# Tuning an antibody Fv against ribosome hibernation promoting factor

Target, ribosome hibernation promoting factor from Alphaproteobacteria: MEVTMAFRVSGRNLEVGEAMQERITERVRGATTKYFDGGFSGHATIGKDGFGYLTECVVHLDSGVTLEAEGMSADAYDSADKAADNIEKRLRRYKRKRTDHRDGRDKRTVS

Starting Fv: VH: QITLKESGPTLVKPTQTLTLTCTFSGFSANTKHIDMSWIRQPPGKALEWLASINSYDMRAYNPSLKSRLTVTKDTSKNQVVLTMTNMDPVDTATYYCARMYRTRFDYWGQGTLVTVSS VL: DIQMTQSPSSLSTSVGDRVTITCRASQDVSNYLAWYQQKPGKAPKLLIYDASTLHSGVASRFSGSGSGTDFTFTISSLQPEDVATYFCQQSFFSHSTFGQGTKLEIK

The predicted pose of the binder on its target:
């Protein structure tokens, strides 16, 4: 898969293994390709935040739009999954917003 | 000016339930990266973390004491409340409210000594 | 579950001396380690977090180092106001644990 722009996963004072890196990257790629027909770039950061783990995710779409989301959980994998879920929700809203503008534009009426 | 202050009874009988309130100012308990925590210190002994509640309303408890502990917060009153059931003389300690920012306890209350005896 | 063991348990030395205190975690805590100072009858005061980062307003004579399981806290030149008990604390796991403390006194 060479379509992914530079998407990096790192830890805040935490070594992030290949499994975690792959999990987040594939979740973000899957969500992005589902709702957006261009490339993307960005990063995710995982680390302890209080007693839990916080994953913060930033996605830069080729359209120039930046999406940000986060996930918090006692489990690091779950925090990453939640962050990816929230990125997907933002991507879905982004697609709907573009679709609504296309569907609703320019119905001139002679009245 | 960030301040934290513990309030509640200073003398409790064995088997009774302890309820402590932390009243704080200068920040909101819903501030990102903030946990509100309860920590105790028996006289002359190490600090022991009891419970925390974060800005996502998640709660965590010391595993050895989990069945006895409840932590709640009321953001409108800037309060965090600890309830600890079935008190015993070994629970005699100074109880601290502390703010955890990310990975460190950066602000502490003055503490309140709770004595458990008949 | 996770234990934090400090060494020594007490220390008596002279003003101007270099002080070294160690903290060993029973499991890898990465660099999620903080050091606190506690004077009698007072709450702990944060000195160092993330193993080596000096908290705002803390004197530069205090420093920390280490990662994983072995950590060191240093006072480069002991001052009279540094008489206190010092604690390490890990926050890598969901339940923070503290070392038993090192009592520091001046001869």

The site comprises the target's Gly50–Phe51 loop, the preceding strand residues Lys48 and Asp49, a strand surface bearing Leu54, Glu56, Glu70 and Met72, and the Arg12–Leu14 loop. Antibody residues are marked VH or VL and numbered sequentially along each chain; unmarked residues belong to the target. All structures and effects described here are model predictions, untested by experiment.

Each round mutates the incumbent, the best design so far.

## Round 1

VH Met58Phe, VH Arg59Phe and VL Ser30Arg together are predicted to weaken binding greatly. In the starting design, VH Met58 lies against Phe51, Met72 and Ser73, VH Arg59 grazes Phe51, and VL Ser30 hydrogen-bonds to the Asn13 backbone. A rigid ring may fit poorly where flexible methionine sits, but the variant cannot be placed reliably, so the cause is unclear.

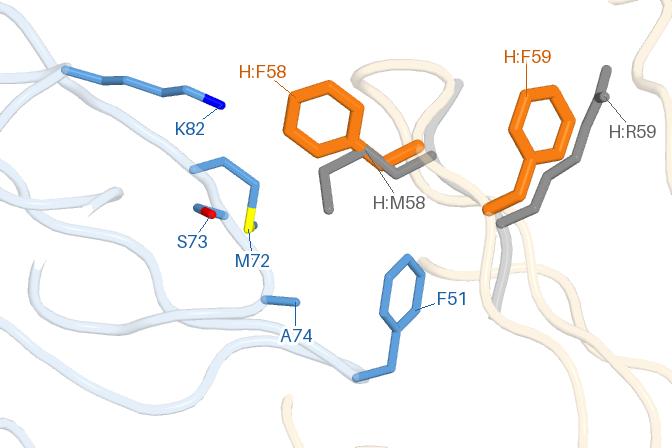
VH Met58Phe and VH Arg59Phe near Phe51, Met72 and Ser73, with old side chains gray, new ones orange and target residues blue. In every panel, a dashed line is a polar contact in that particular model; the text follows the consensus of the predictions, so the two can differ.

## Round 2

VH Arg102Lys, VL Ser30Asn and VL Phe92Trp are predicted to strengthen binding, and all are carried forward. VH Lys102 keeps the backbone hydrogen bond to Gly50, giving up arginine's salt bridge to Asp49 but also its close approach to the positive Arg12. VL Trp92 still rests on Leu14, while VL Asn30 loses the bond to Asn13 and neighbouring VL contacts loosen. Reduced repulsion or a larger aromatic surface could explain the gain; the two cannot be separated here.

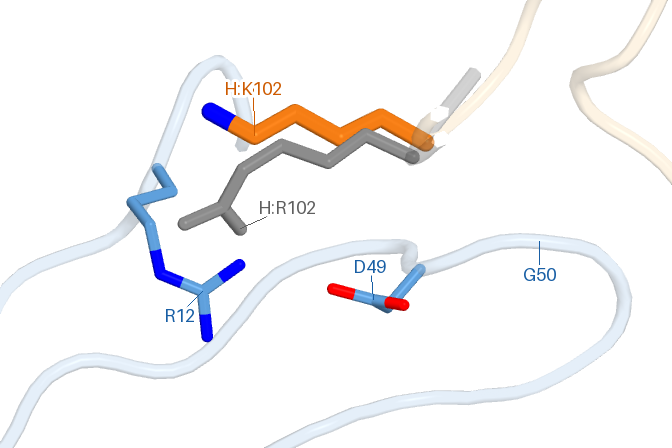
VH Arg102Lys beside Arg12, Asp49 and Gly50.

## Round 3

Combining VH Lys32Ile, VH His33Tyr and VL Asn31Ser is predicted to weaken binding sharply. In the incumbent, VH Lys32 forms salt bridges with Glu56 and Glu70, VH His33 hydrogen-bonds to Asp49, and VL Asn31 to Asn13. The variant has no dependable modelled position. Isoleucine cannot pair with the glutamates, a plausible cost, though the other mutations may share the blame.

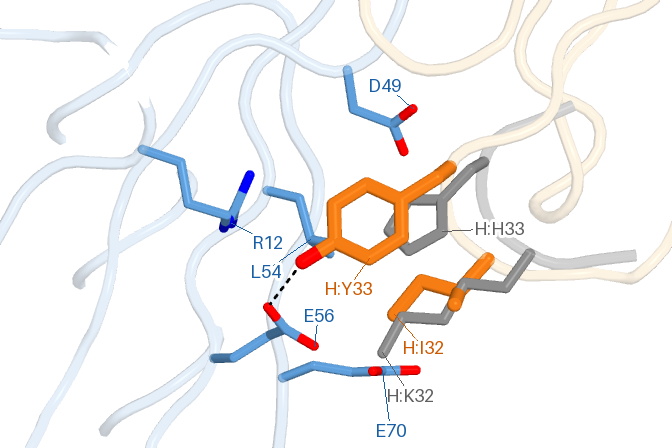
VH Lys32Ile and VH His33Tyr near Asp49, Glu56 and Glu70.

## Round 4

With VH Tyr56Leu, VH Met58Tyr and VH Thr103Ala, predicted binding is much weaker. The incumbent's VH Tyr56 hydrogen-bonds to Glu70 and joins VH Met58 in covering Met72, whereas VH Thr103 only brushes Lys48. Disruption around Met72 is a reasonable guess, but the modelled complex is too uncertain to show new contacts.

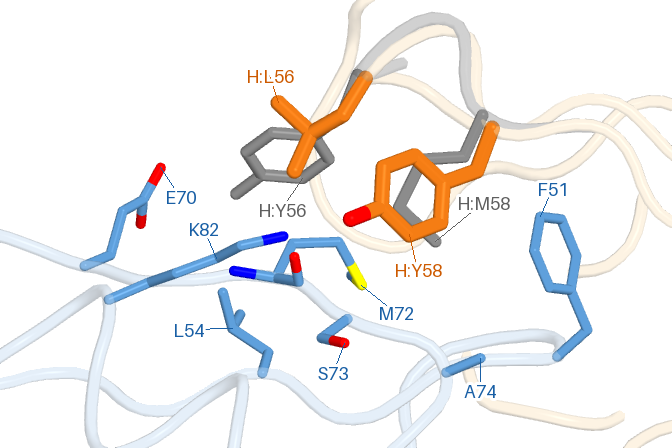
VH Tyr56Leu and VH Met58Tyr, laid onto the incumbent's pose, near Phe51, Glu70 and Met72.

## Round 5

VH His33Gly with VH Tyr101Val is predicted to weaken binding greatly. VH His33 both packs against Asp49 and hydrogen-bonds to it; glycine offers only a backbone bond. Neither residue at VH 101 touches the target consistently. The missing histidine is the likelier cause, although the tyrosine could help shape its own loop.

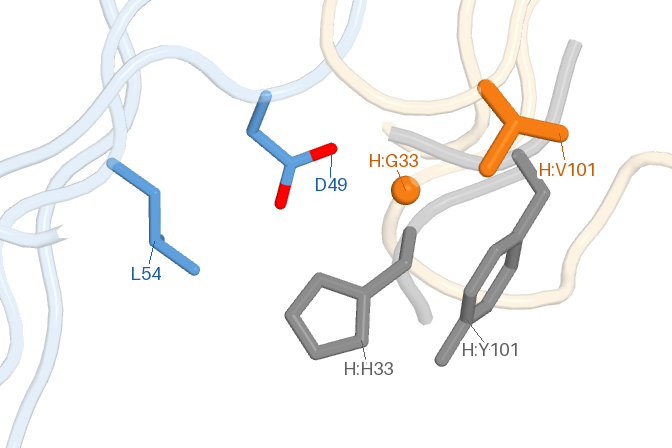
VH His33Gly and VH Tyr101Val with Asp49 and Leu54.

## Round 6

VH Lys102Glu and VL Ser96Phe are predicted to strengthen binding, giving a new incumbent. VH Glu102 retains the backbone bond to Gly50 despite the charge reversal. Where serine makes no lasting contact, VL Phe96 packs against Gly50 and Phe51. VL Ser94 also meets Phe51, and VH Thr103 settles against Lys48. Burying the target loop under an aromatic ring is a plausible explanation, but neither mutation is tested alone.

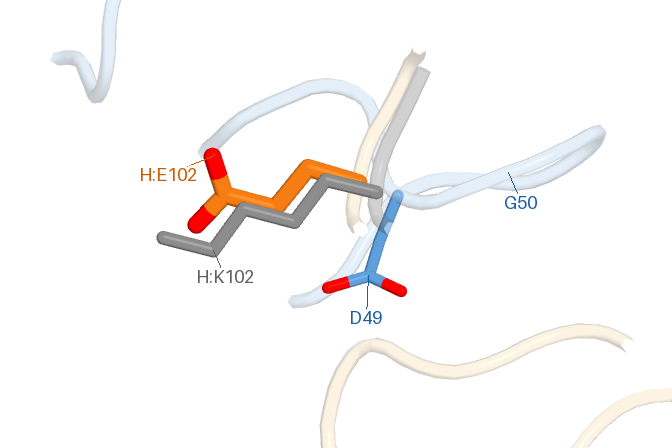
VH Lys102Glu beside Asp49 and Gly50.

## Round 7

VH Arg59Lys leaves predicted binding essentially unchanged, and the incumbent stays. Either side chain merely skims Phe51, so a swap that preserves charge probably has little to alter.

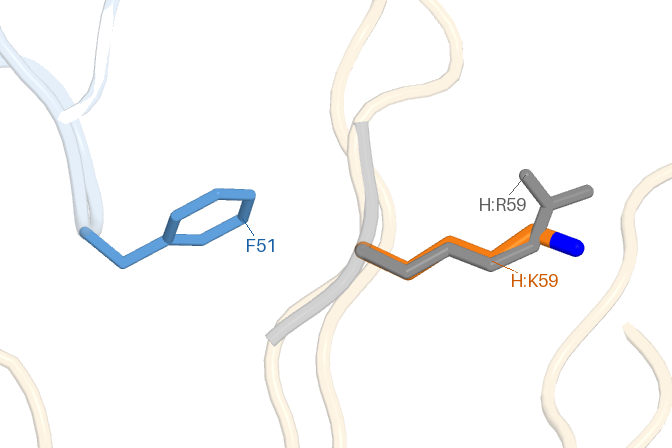
VH Arg59Lys near Phe51.

## Round 8

Pairing VH Thr103Asn with VL Tyr32Phe is predicted to weaken binding. VH Asn103 loses threonine's packing against Lys48. VL Phe32 still lies against Asn13 and Lys48 but, lacking a hydroxyl, forfeits the hydrogen bond to the Asn13 backbone. Either loss could matter.

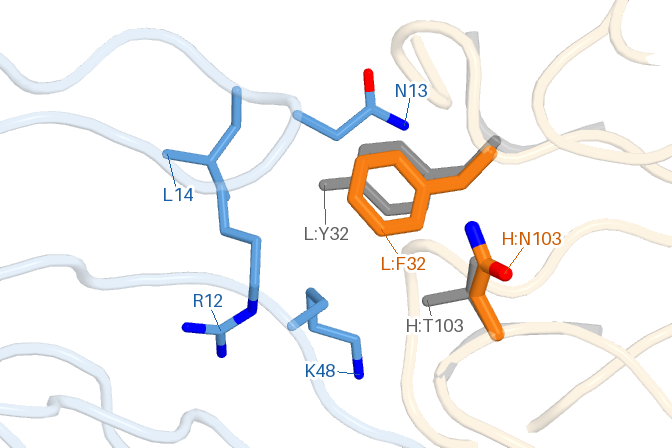
VH Thr103Asn and VL Tyr32Phe near Asn13 and Lys48.

## Round 9

VH Tyr56Thr alone is predicted to weaken binding severely. Tyrosine hydrogen-bonds to Glu70 and packs against Glu70 and Met72; threonine scarcely reaches Met72, and VH Met58 also slips off that residue. Contacts gained elsewhere do not compensate. This patch seems to need tyrosine's reach, with a ring for the methionine and a polar tip for the carboxylate.

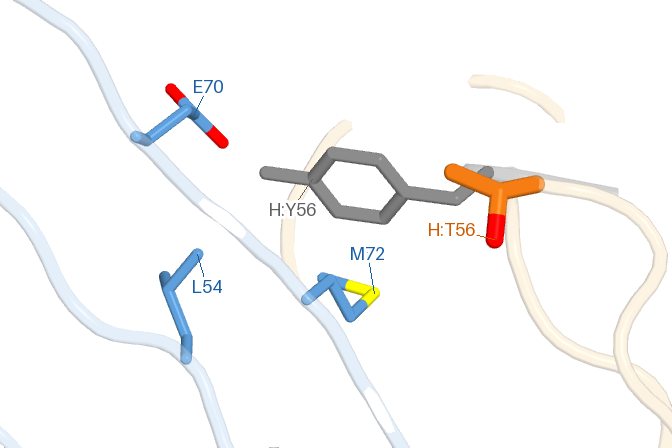
VH Tyr56Thr beside Leu54, Glu70 and Met72.

## Round 10

VH His33Gly and VH Ala60Gly bring a large predicted weakening. Again a backbone bond replaces histidine's hold on Asp49. Removing the methyl group at VH 60 leaves it little contact with Phe51, and VL Ser94 loses that ring too. New backbone bonds from VL Ser91 and VL Trp92 apparently cannot replace the lost side-chain contacts.

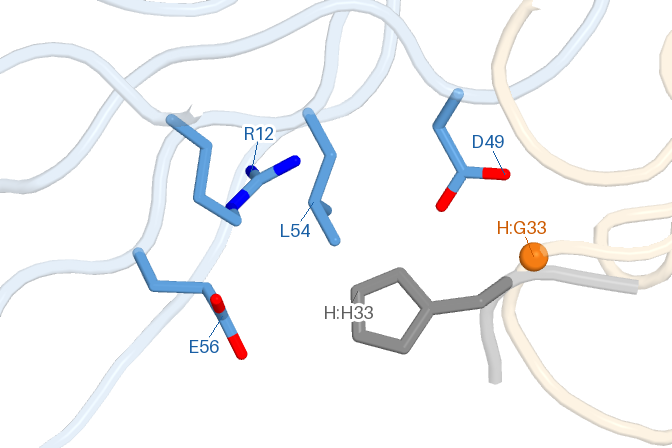
VH His33Gly near Arg12, Asp49, Leu54 and Glu56.

## Round 11

VH Asp35Thr is predicted to strengthen binding and enters the incumbent. Aspartate hydrogen-bonds to the Phe51 backbone but places a negative charge close to Asp49. Threonine sacrifices that bond and keeps the packing against Phe51. Since this is the only mutation, the gain belongs to it, probably because relieving repulsion is worth more than the hydrogen bond.

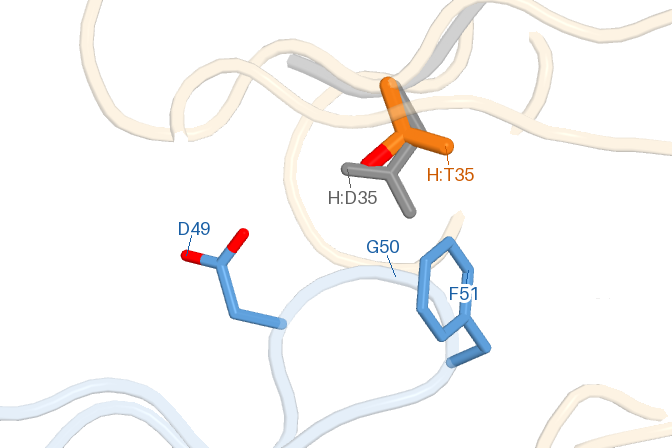
VH Asp35Thr beside Asp49, Gly50 and Phe51.

## Round 12

VH Thr103Gln makes no appreciable difference to predicted binding and is not kept. Glutamine preserves the Lys48 contact and adds packing and hydrogen bonds along Asp49 and Gly50, while VH Met100 loses its contact with Gly50. That loss, or the cost of ordering a longer side chain, may cancel the gains.

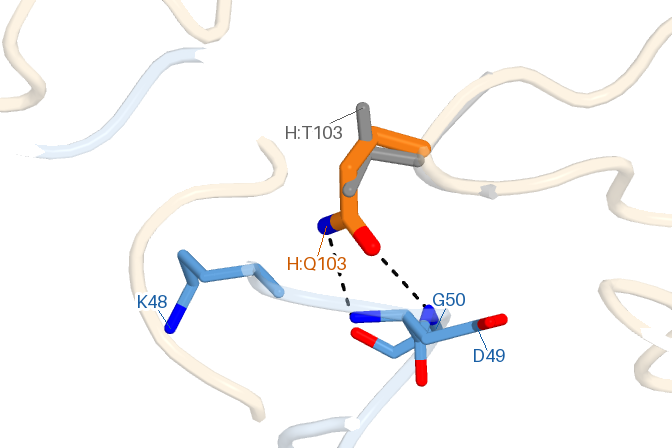
VH Thr103Gln along Lys48, Asp49 and Gly50.

## Round 13

VH His33Gly, VH Thr35His and VL Phe96Ala are predicted to weaken binding greatly. VH Gly33 hardly meets Asp49, and VL Ala96 keeps Phe51 but loses Gly50. VH His35 bonds to Asp49 and Gly50 instead of packing against Phe51. That ring also parts from VH Ser52, VH Asn54 and VH Met58, meeting VH Trp49 and VH Met100 instead. Together the mutations appear to rearrange its pocket unfavorably.

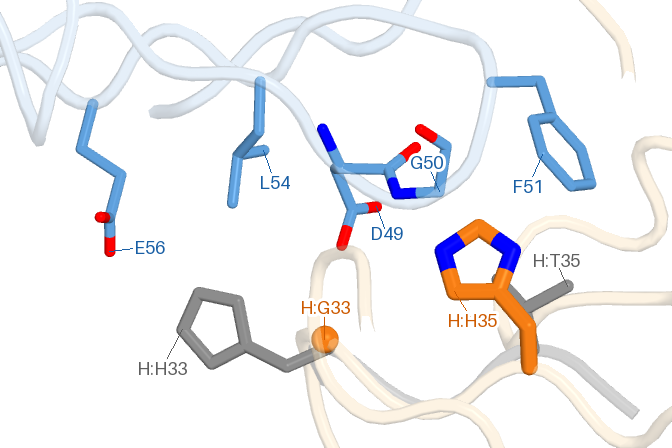
VH His33Gly and VH Thr35His near Asp49, Gly50 and Phe51.

## Round 14

Introducing VH Tyr56Asn and VL Asn31Arg is predicted to weaken binding. VL Arg31 maintains the hydrogen bond to Asn13, whereas VH Asn56 holds Met72 but no longer engages Glu70. The latter is the more evident cause, consistent with round 9.

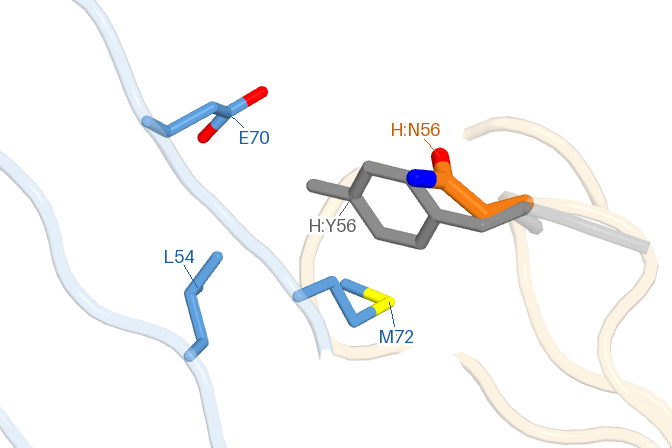
VH Tyr56Asn beside Leu54, Glu70 and Met72.

## Round 15

VH Thr35Asp, VL Asn30Ser and VL Phe96Ser, all returns to starting residues, are predicted to weaken binding sharply. The negative charge reappears beside Asp49, and VL 96 no longer covers Gly50 and Phe51. VL 30 makes no stable contact either way. The result agrees with round 11 and supports, without isolating, a role for VL Phe96.

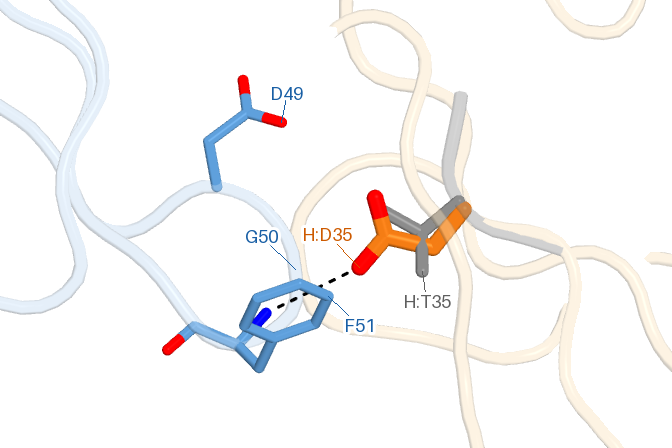
VH Thr35Asp beside Asp49, Gly50 and Phe51.

## Round 16

Under VH Tyr56Arg, VL Tyr32Phe and VL Asp50Glu, predicted binding weakens. VH Arg56 keeps Met72 and replaces the hydrogen bond to Glu70 with a salt bridge. Meanwhile Asn13 loses its hydrogen bonds from VL positions 31, 32 and 50, and VL Phe32 takes over the Leu14 contact from VL Trp92. The losses around Asn13 may dominate, leaving arginine's own effect unknown.

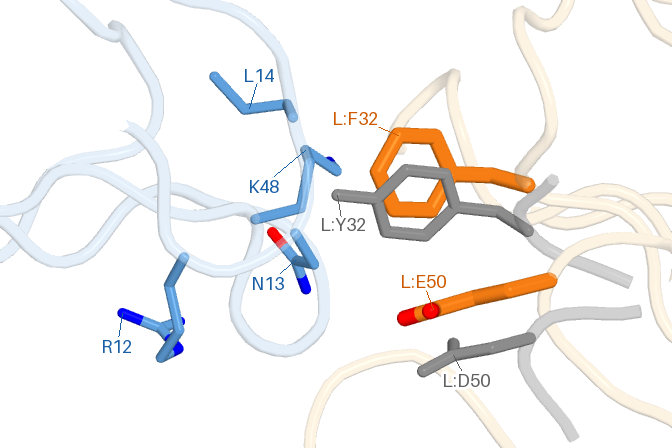
VL Tyr32Phe and VL Asp50Glu near Asn13, Leu14 and Lys48.

## The final design and what the target wants

The best design is the incumbent from round 11: VH: QITLKESGPTLVKPTQTLTLTCTFSGFSANTKHITMSWIRQPPGKALEWLASINSYDMRAYNPSLKSRLTVTKDTSKNQVVLTMTNMDPVDTATYYCARMYETRFDYWGQGTLVTVSS VL: DIQMTQSPSSLSTSVGDRVTITCRASQDVNNYLAWYQQKPGKAPKLLIYDASTLHSGVASRFSGSGSGTDFTFTISSLQPEDVATYFCQQSWFSHFTFGQGTKLEIK

It carries VH Asp35Thr, VH Arg102Glu, VL Ser30Asn, VL Phe92Trp and VL Ser96Phe. Its interface is modelled with confidence, and it is predicted to bind far more strongly than the starting Fv.

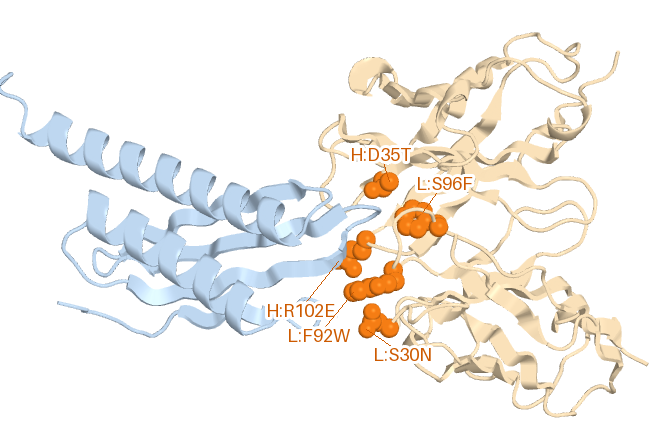
The whole final complex, with the target pale blue, the Fv pale orange and side chains that differ from the start as orange spheres.

The predictions favor enclosing the Gly50–Phe51 loop, with VH Ser52, VH Asn54, VH Met58 and VH Ala60 around the ring, an aromatic residue at VL 96, and a small, neutral threonine at VH 35. On the strand surface they favor VH Tyr56 spanning Glu70 and Met72. With less direct evidence, they favor a positive VH Lys32 facing Glu56 and Glu70, VH His33 against Asp49, VL Trp92 on Leu14 and Lys48, and hydrogen-bonding partners for Asn13 at VL Asn31, VL Tyr32 and VL Asp50.

There is some latitude at VH 59 and VH 103, and at VH 102, which contacts Gly50 through its backbone. The predictions argue against a negative charge at VH 35, a short side chain at VH 56, glycine at VH 33, and combinations that disturb the Phe51 pocket or strip hydrogen bonds from Asn13.